Mutations in a nanobody against an enterobacterial acyl carrier protein

The surface covered by the binder, a nanobody, comprises a long loop of the Enterobacterales acyl carrier protein, a shorter loop and parts of the adjoining helices. All structures and binding outcomes are predictions from a modelled interface, not measurements.

Target: MVDKIEARIFELVAPYNGRSWLTFKKPILTGDSSLNHTMKMDEQEAMDLLDEIFTEFHLEHDALDFSTYFPGSKTQSKPLTINMLIESAKAGRWLY

Starting nanobody: EVQLVESGGGLVQPGGSLRLSCAASGVDVSNYGMGWFRQAPGKGREFVATHVIDGGEGRTNYADSVKGRFTISRDNAGNSVYLQMNSLRAEDTAVYYCLFARVSNGRWRDSDSYWGQGTQVTVSS

Predicted starting complex, target first:
Amino acid sequence: MVDKIEARIFELVAPYNGRSWLTFKKPILTGDSSLNHTMKMDEQEAMDLLDEIFTEFHLEHDALDFSTYFPGSKTQSKPLTINMLIESAKAGRWLY
Amino acid sequence: EVQLVESGGGLVQPGGSLRLSCAASGVDVSNYGMGWFRQAPGKGREFVATHVIDGGEGRTNYADSVKGRFTISRDNAGNSVYLQMNSLRAEDTAVYYCLFARVSNGRWRDSDSYWGQGTQVTVSS
């Protein structure tokens, strides 16, 4: 089963899966879920999680352009999906 | 020690009213979202009403089943949240819980949240 990396990434992501203030429900996380759109993590949470993942999987921290996903304005941002993290961890480098 | 104390529950006839209060101590919750949730026997805990501060503005949301009948309000000076419940129905019977939690980007932060012990509301003819 290829899924040791996948399982570990879901384990690292899970503590950041918050509840909607509107419905009080957690999203069900899949590989298509995103840190910024599905989970709506704030910037500090996202930086902390990405730093943790990149450190554990030995990815280059400055390979990811954070502003692509968390631009700080109302402009549309690219989703940062859990699959992107899984595939990059498998590759040993940030792929996106 | 952080404590949330609900009060105001009780037995009431259908069509009646109750006002629930929840007071926090041991923490400054002025920047927290506040909410009321309920759990009927044999069911999961369900959302009732929330009040959050977003961009300096108070915003509220209600479950469809209580909209127009229940009103949430808060008193930051007293670290308190209230739920005015009017036109009560038998299906409103439940244990009501208050929640104080930090909210960012439309999400409650589980790691910075507190729940009350609950107060029983019974609506019975």

Residues are numbered sequentially along each chain, without an antibody numbering scheme. Each mutant is compared with its parent, the best design up to that point.

The first mutant is Glu57→Gly/Trp108→Tyr, in CDR2 and CDR3. Neither original residue has assignable contacts, because the starting nanobody cannot be docked reliably. Predicted affinity increases greatly, and the mutant becomes the parent. Tyr108 forms a backbone-to-backbone hydrogen bond with target Arg19 and lies against target Arg19 and Trp21, while Gly57 makes no lasting contact. Tyrosine may fit better, although this pair cannot separate the two mutations.

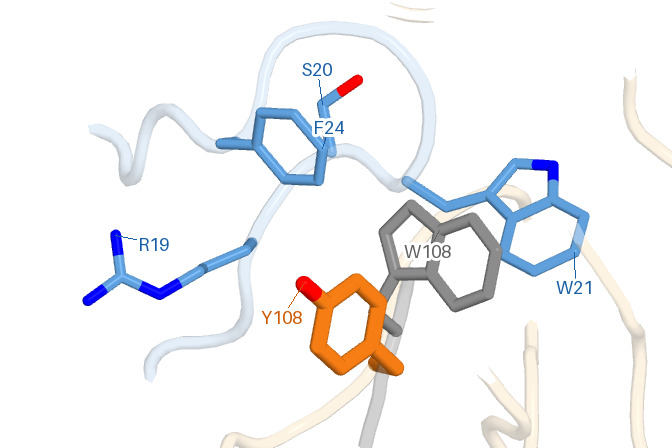
Trp108→Tyr beside target Arg19, Ser20, Trp21 and Phe24, with the old side chain gray, the new one orange and target residues blue. These views use one predicted model apiece and draw its polar contacts as dashes; the text goes by what most predictions agree on, which may be fewer bonds.

Gly35→Asn adds a side chain to a CDR1 residue that grazes target Trp21. The modelled interaction gets much weaker. Asn35 hydrogen-bonds to target Arg19, but the pose shifts: binder Thr50 and Leu99 leave target Trp21, and binder Phe37 leaves target Phe24. New contacts elsewhere do not compensate, suggesting that the parent's arrangement needs the space glycine leaves.

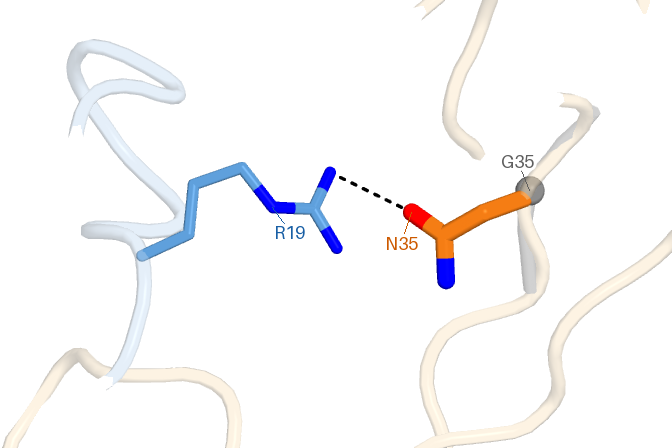
Gly35→Asn near target Arg19, with the old binder laid onto the new pose.

Arg107→Asp/Arg109→Leu replaces CDR3 arginines that both form salt bridges with target Glu45. Arg107 also hydrogen-bonds to the backbone of target Tyr16, Met39 and Lys40, and Arg109 rests on Tyr16. The pair is computed to be highly unfavorable, and no reliable pose remains. Removing positive charge and adding negative charge near Glu45 is a plausible cause.

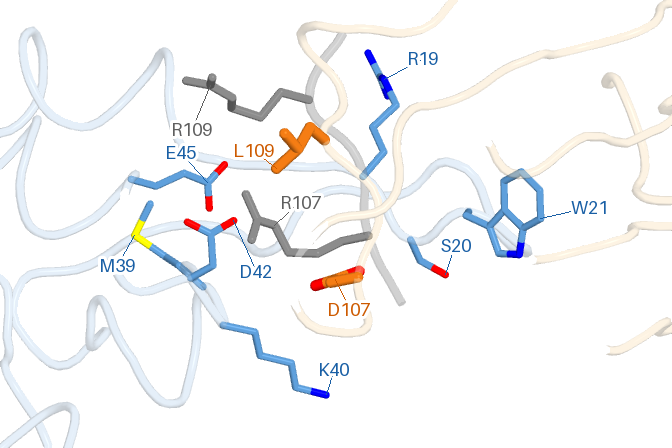
Arg107→Asp/Arg109→Leu laid onto the parent's pose, near target Arg19, Trp21, Lys40, Asp42 and Glu45.

Tyr108→Arg exchanges the CDR3 ring lying against target Arg19 and Trp21 for a flexible, charged chain. The mutant is far inferior by the score and cannot be placed with confidence. Arginine probably packs less well here and may be repelled by Arg19.

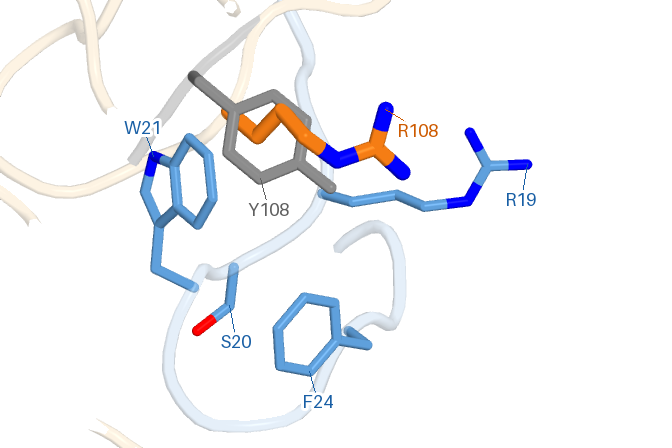
Tyr108→Arg with target Arg19, Ser20, Trp21 and Phe24.

Gly35→Tyr/Val52→Thr alters two neighbors of target Trp21, which the CDR1 glycine brushes and the CDR2 valine packs against. Predicted affinity decreases sharply, and the model finds no convincing pose. Crowding at position 35 would agree with the asparagine result, though the added polarity at 52 may also contribute.

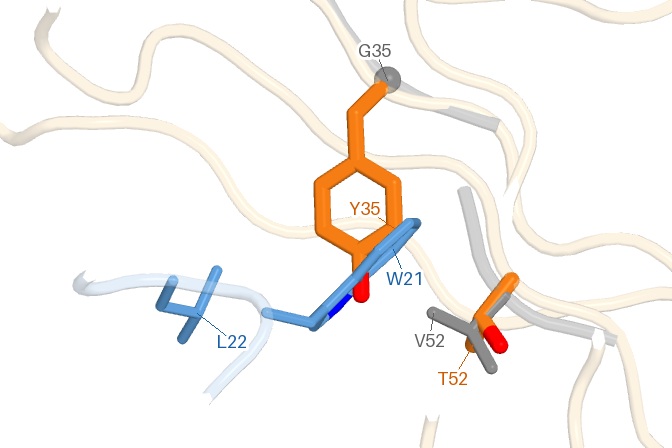
Gly35→Tyr/Val52→Thr laid onto the parent's pose, near target Trp21 and Leu22.

In CDR3, Asn105→Gly/Asp110→Asn changes an asparagine that touches target Lys40 and hydrogen-bonds to its backbone, and an aspartate that forms salt bridges with target Arg19 and Lys26. The pair is expected to reduce affinity greatly, and docking becomes uncertain. Glycine lacks the amide and asparagine lacks the charge, so either loss could be responsible.

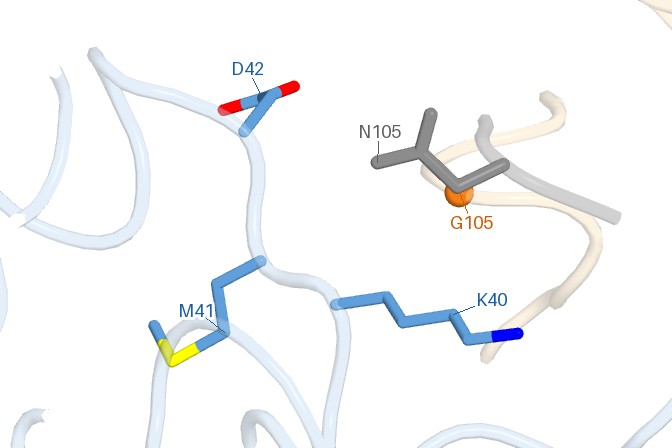
Asn105→Gly beside target Lys40, Met41 and Asp42.

Thr50→Ser removes a methyl group from a CDR2 residue in contact with target Trp21. The modelled interaction gets stronger, and this mutant becomes the parent. Ser50 keeps the contact, and binder Arg109 gains a hydrogen bond to the backbone of target Pro15. The smaller side chain may let the interface settle more closely.

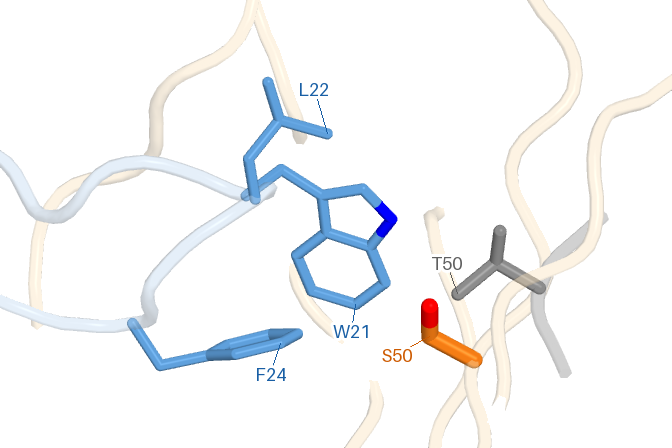
Thr50→Ser with target Trp21, Leu22 and Phe24.

Ser104→Ala deletes the hydroxyl of a CDR3 residue that hydrogen-bonds to target Asp42. Predicted affinity decreases. Ala104 only skims Asp42, and the likely cost is the loss of a donor for that carboxylate.

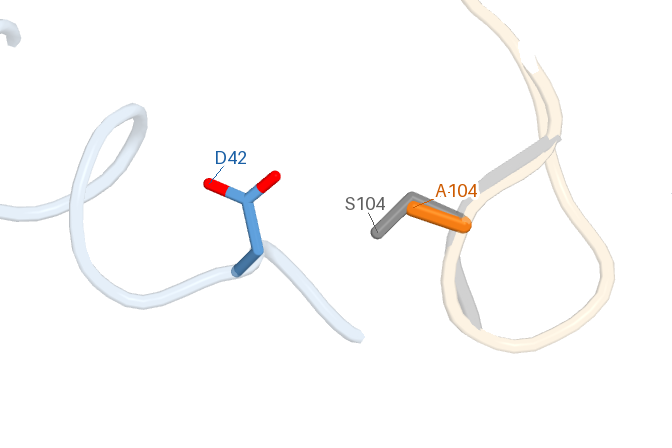
Ser104→Ala beside target Asp42.

Gly33→Leu/Tyr108→Trp enlarges a CDR1 glycine lightly touching target Trp21 and the CDR3 tyrosine, which now lies against target Arg19, Trp21 and Phe24. This mutant is inferior by the score. Trp108 keeps those partners and Leu33 grazes Trp21 and Phe24, but binder Ser50, Leu99 and Val103 all lose their packing with Trp21. The combined bulk appears to disturb the fit around that ring.

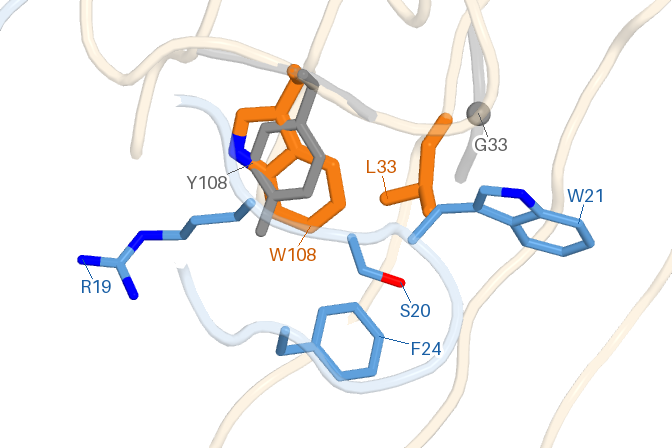
Gly33→Leu/Tyr108→Trp with target Arg19, Ser20, Trp21 and Phe24.

Val103→Pro changes a CDR3 residue that presses against target Trp21. The mutation is computed to be strongly unfavorable. Pro103 hardly reaches Trp21, binder Arg107 loses its bonds to the backbone of target Tyr16 and Lys40, and framework contacts rearrange. Proline's constrained backbone probably reshapes the loop.

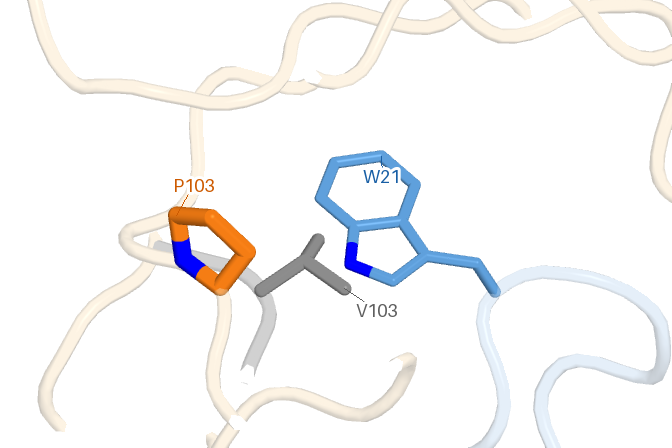
Val103→Pro beside target Trp21.

Arg59→Tyr/Ser113→Glu replaces a CDR2 and a CDR3 residue, neither in steady contact with the target. The pair is expected to enhance affinity and is carried forward in the new parent. Glu113 forms a salt bridge with target Arg19 and Tyr59 brushes target Trp21 and Leu22, while binder Arg107 loses its bond to the target Tyr16 backbone. The added charge pairing is a plausible benefit, but neither mutation is tested alone.

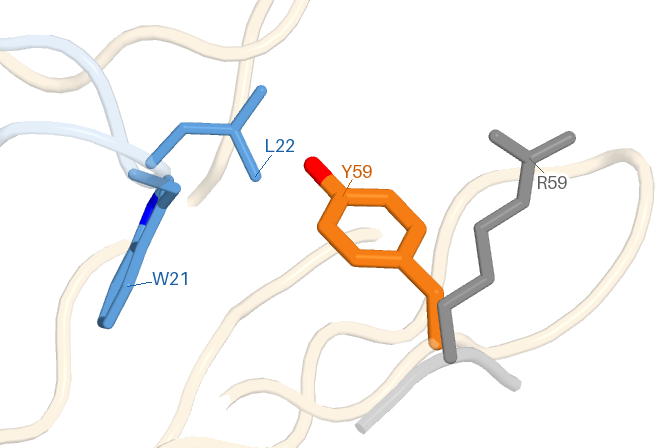
Arg59→Tyr with target Trp21 and Leu22.

Gly33→Tyr/Asp110→Gly alters the CDR1 glycine at the edge of target Trp21 and the CDR3 aspartate paired with target Arg19 and Lys26. The modelled interaction gets far weaker, leaving no dependable pose. Crowding, lost salt bridges or both could account for this.

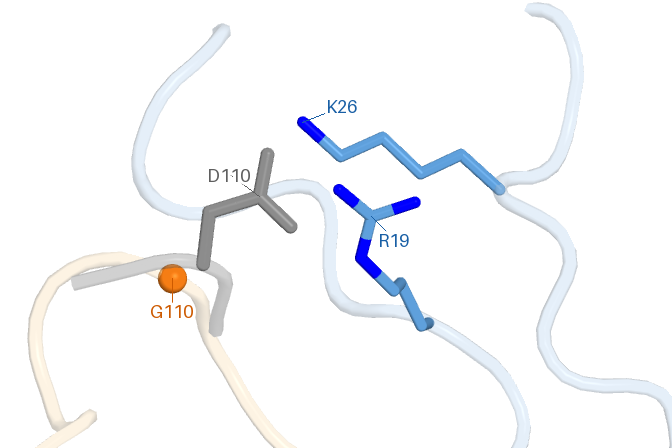
Asp110→Gly near target Arg19 and Lys26.

Ala101→Ile enlarges a CDR3 residue that sits against target Trp21. Predicted affinity decreases steeply. Despite its size, Ile101 makes only marginal contact with Trp21, which suggests that a branched side chain cannot occupy the space alanine fits.

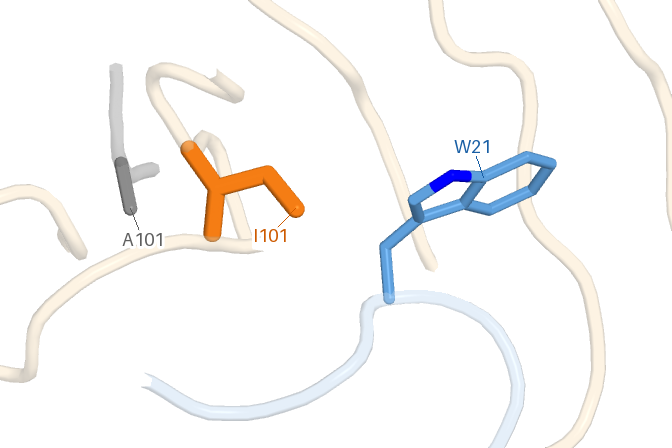
Ala101→Ile beside target Trp21.

Arg109→Tyr replaces the CDR3 arginine that bonds to the target Pro15 backbone, rests on target Tyr16 and pairs with target Glu45. The change is computed to be unfavorable. Tyr109 touches Tyr16, Gly18 and Glu45 on the target and hydrogen-bonds to Glu45. These neutral contacts apparently do not make up for the salt bridge and the Pro15 bond.

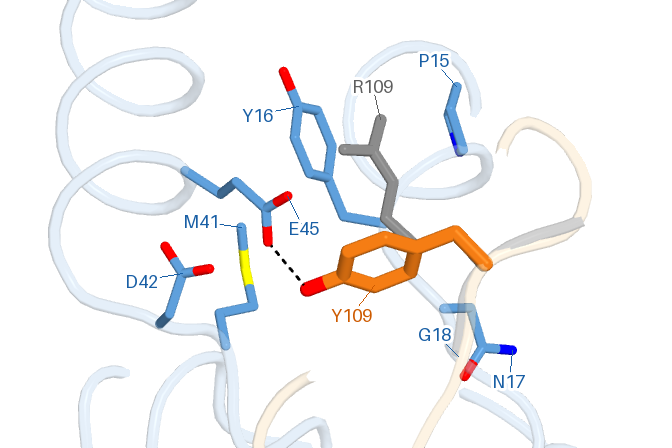
Arg109→Tyr with target Pro15, Tyr16, Gly18 and Glu45.

Asn105→Gly/Tyr108→Trp changes the CDR3 residues that bond to the target Lys40 backbone and lie against target Arg19, Trp21 and Phe24, respectively. The mutant is markedly inferior by the score. Gly105 scarcely meets Lys40, and Trp108 adds contact with target Ser20. Binder Asp110 loses its salt bridge to Arg19, and binder Arg109 moves its backbone bond from target Pro15 to Tyr16. The lost polar contacts probably outweigh the added packing.

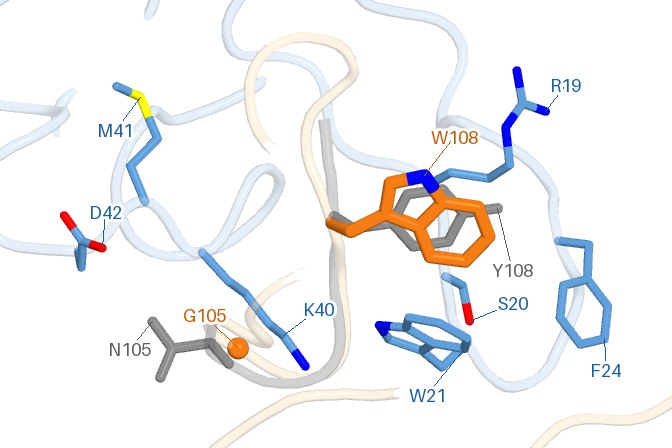
Asn105→Gly/Tyr108→Trp with target Arg19, Ser20, Trp21, Phe24 and Lys40.

Tyr108→Trp is next made alone, at the same site against target Arg19, Trp21 and Phe24. It is expected to reduce affinity, though less than the preceding pair, implying a further cost from Asn105→Gly there. Trp108 again reaches target Ser20, and binder Asp110 again loses Arg19. The larger ring may disturb that salt bridge, and the result supports a role for tyrosine in the first mutant's gain.

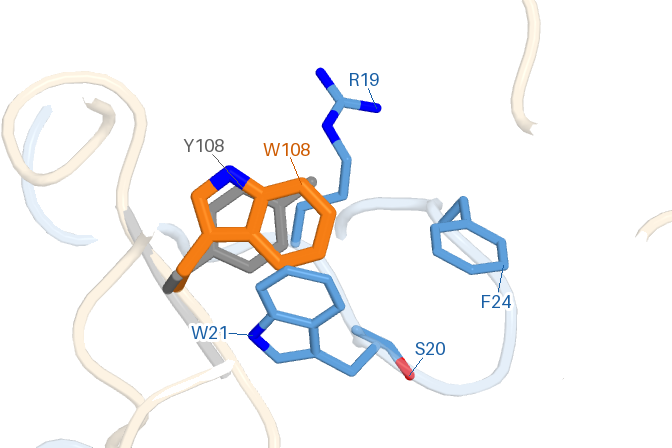
Tyr108→Trp with target Arg19, Ser20, Trp21 and Phe24.

Ser104→His substitutes the CDR3 serine that hydrogen-bonds to target Asp42. Predicted affinity is essentially unchanged, and the parent is retained. His104 preserves the bond and touches target Glu45. Binder Asn105 and Arg107 gain bonds to the target backbone, while binder Arg109 loses its bond to target Pro15. Together with the alanine result, this suggests that hydrogen bonding matters more than size here.

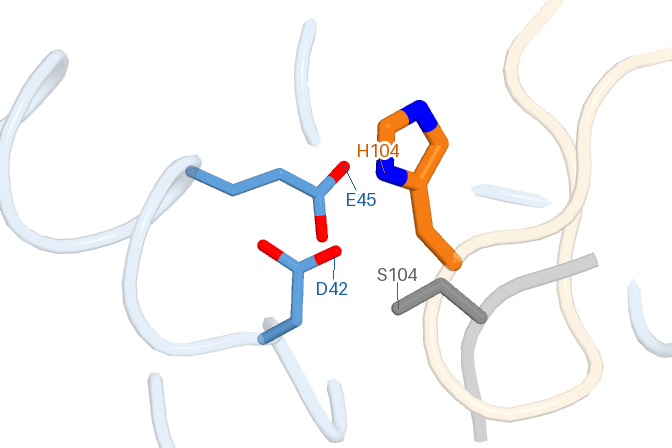
Ser104→His with target Asp42 and Glu45.

The best design overall carries Thr50→Ser/Glu57→Gly/Arg59→Tyr/Trp108→Tyr/Ser113→Glu. It is far superior to the start by the score, and its interface is predicted with confidence.

Final nanobody: EVQLVESGGGLVQPGGSLRLSCAASGVDVSNYGMGWFRQAPGKGREFVASHVIDGGGGYTNYADSVKGRFTISRDNAGNSVYLQMNSLRAEDTAVYYCLFARVSNGRYRDSDEYWGQGTQVTVSS

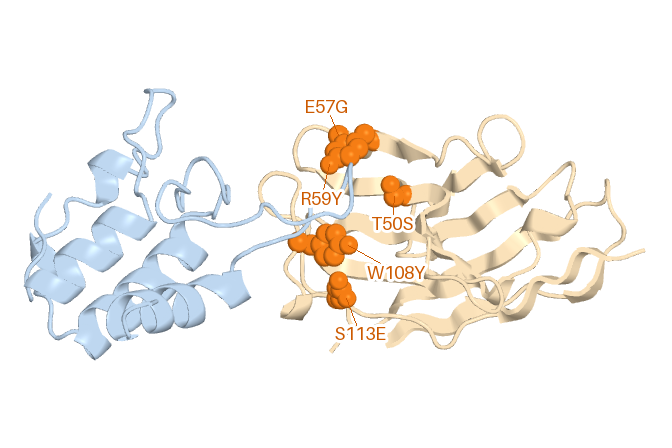
The final complex, with the target pale blue, the binder pale orange and side chains that differ from the start as orange spheres.

The predictions favor a binder that fits closely around target Trp21, using Ser50, Val52, Leu99, Ala101 and Val103, with glycine retained at 33 and 35. Framework Phe37 and Phe47 cover target Phe24. Position 108 favors tyrosine over tryptophan or arginine, and the backbones of binder Gly106 and Tyr108 bond to those of target Trp21 and Arg19.

Around this core, the models favor complementary polar groups: acidic residues at binder 110 and 113 for target Arg19, with Asp110 also reaching target Lys26, and arginines at binder 102 and 109 for target Glu45. Binder 104 needs a hydrogen-bond donor for target Asp42, while Asn105 and Arg107 engage the target backbone at Lys40 and Gly18. The predictions argue against added bulk at 35 or 101, proline at 103, and the loss of these charges and donors, even when the replacement touches more of the target.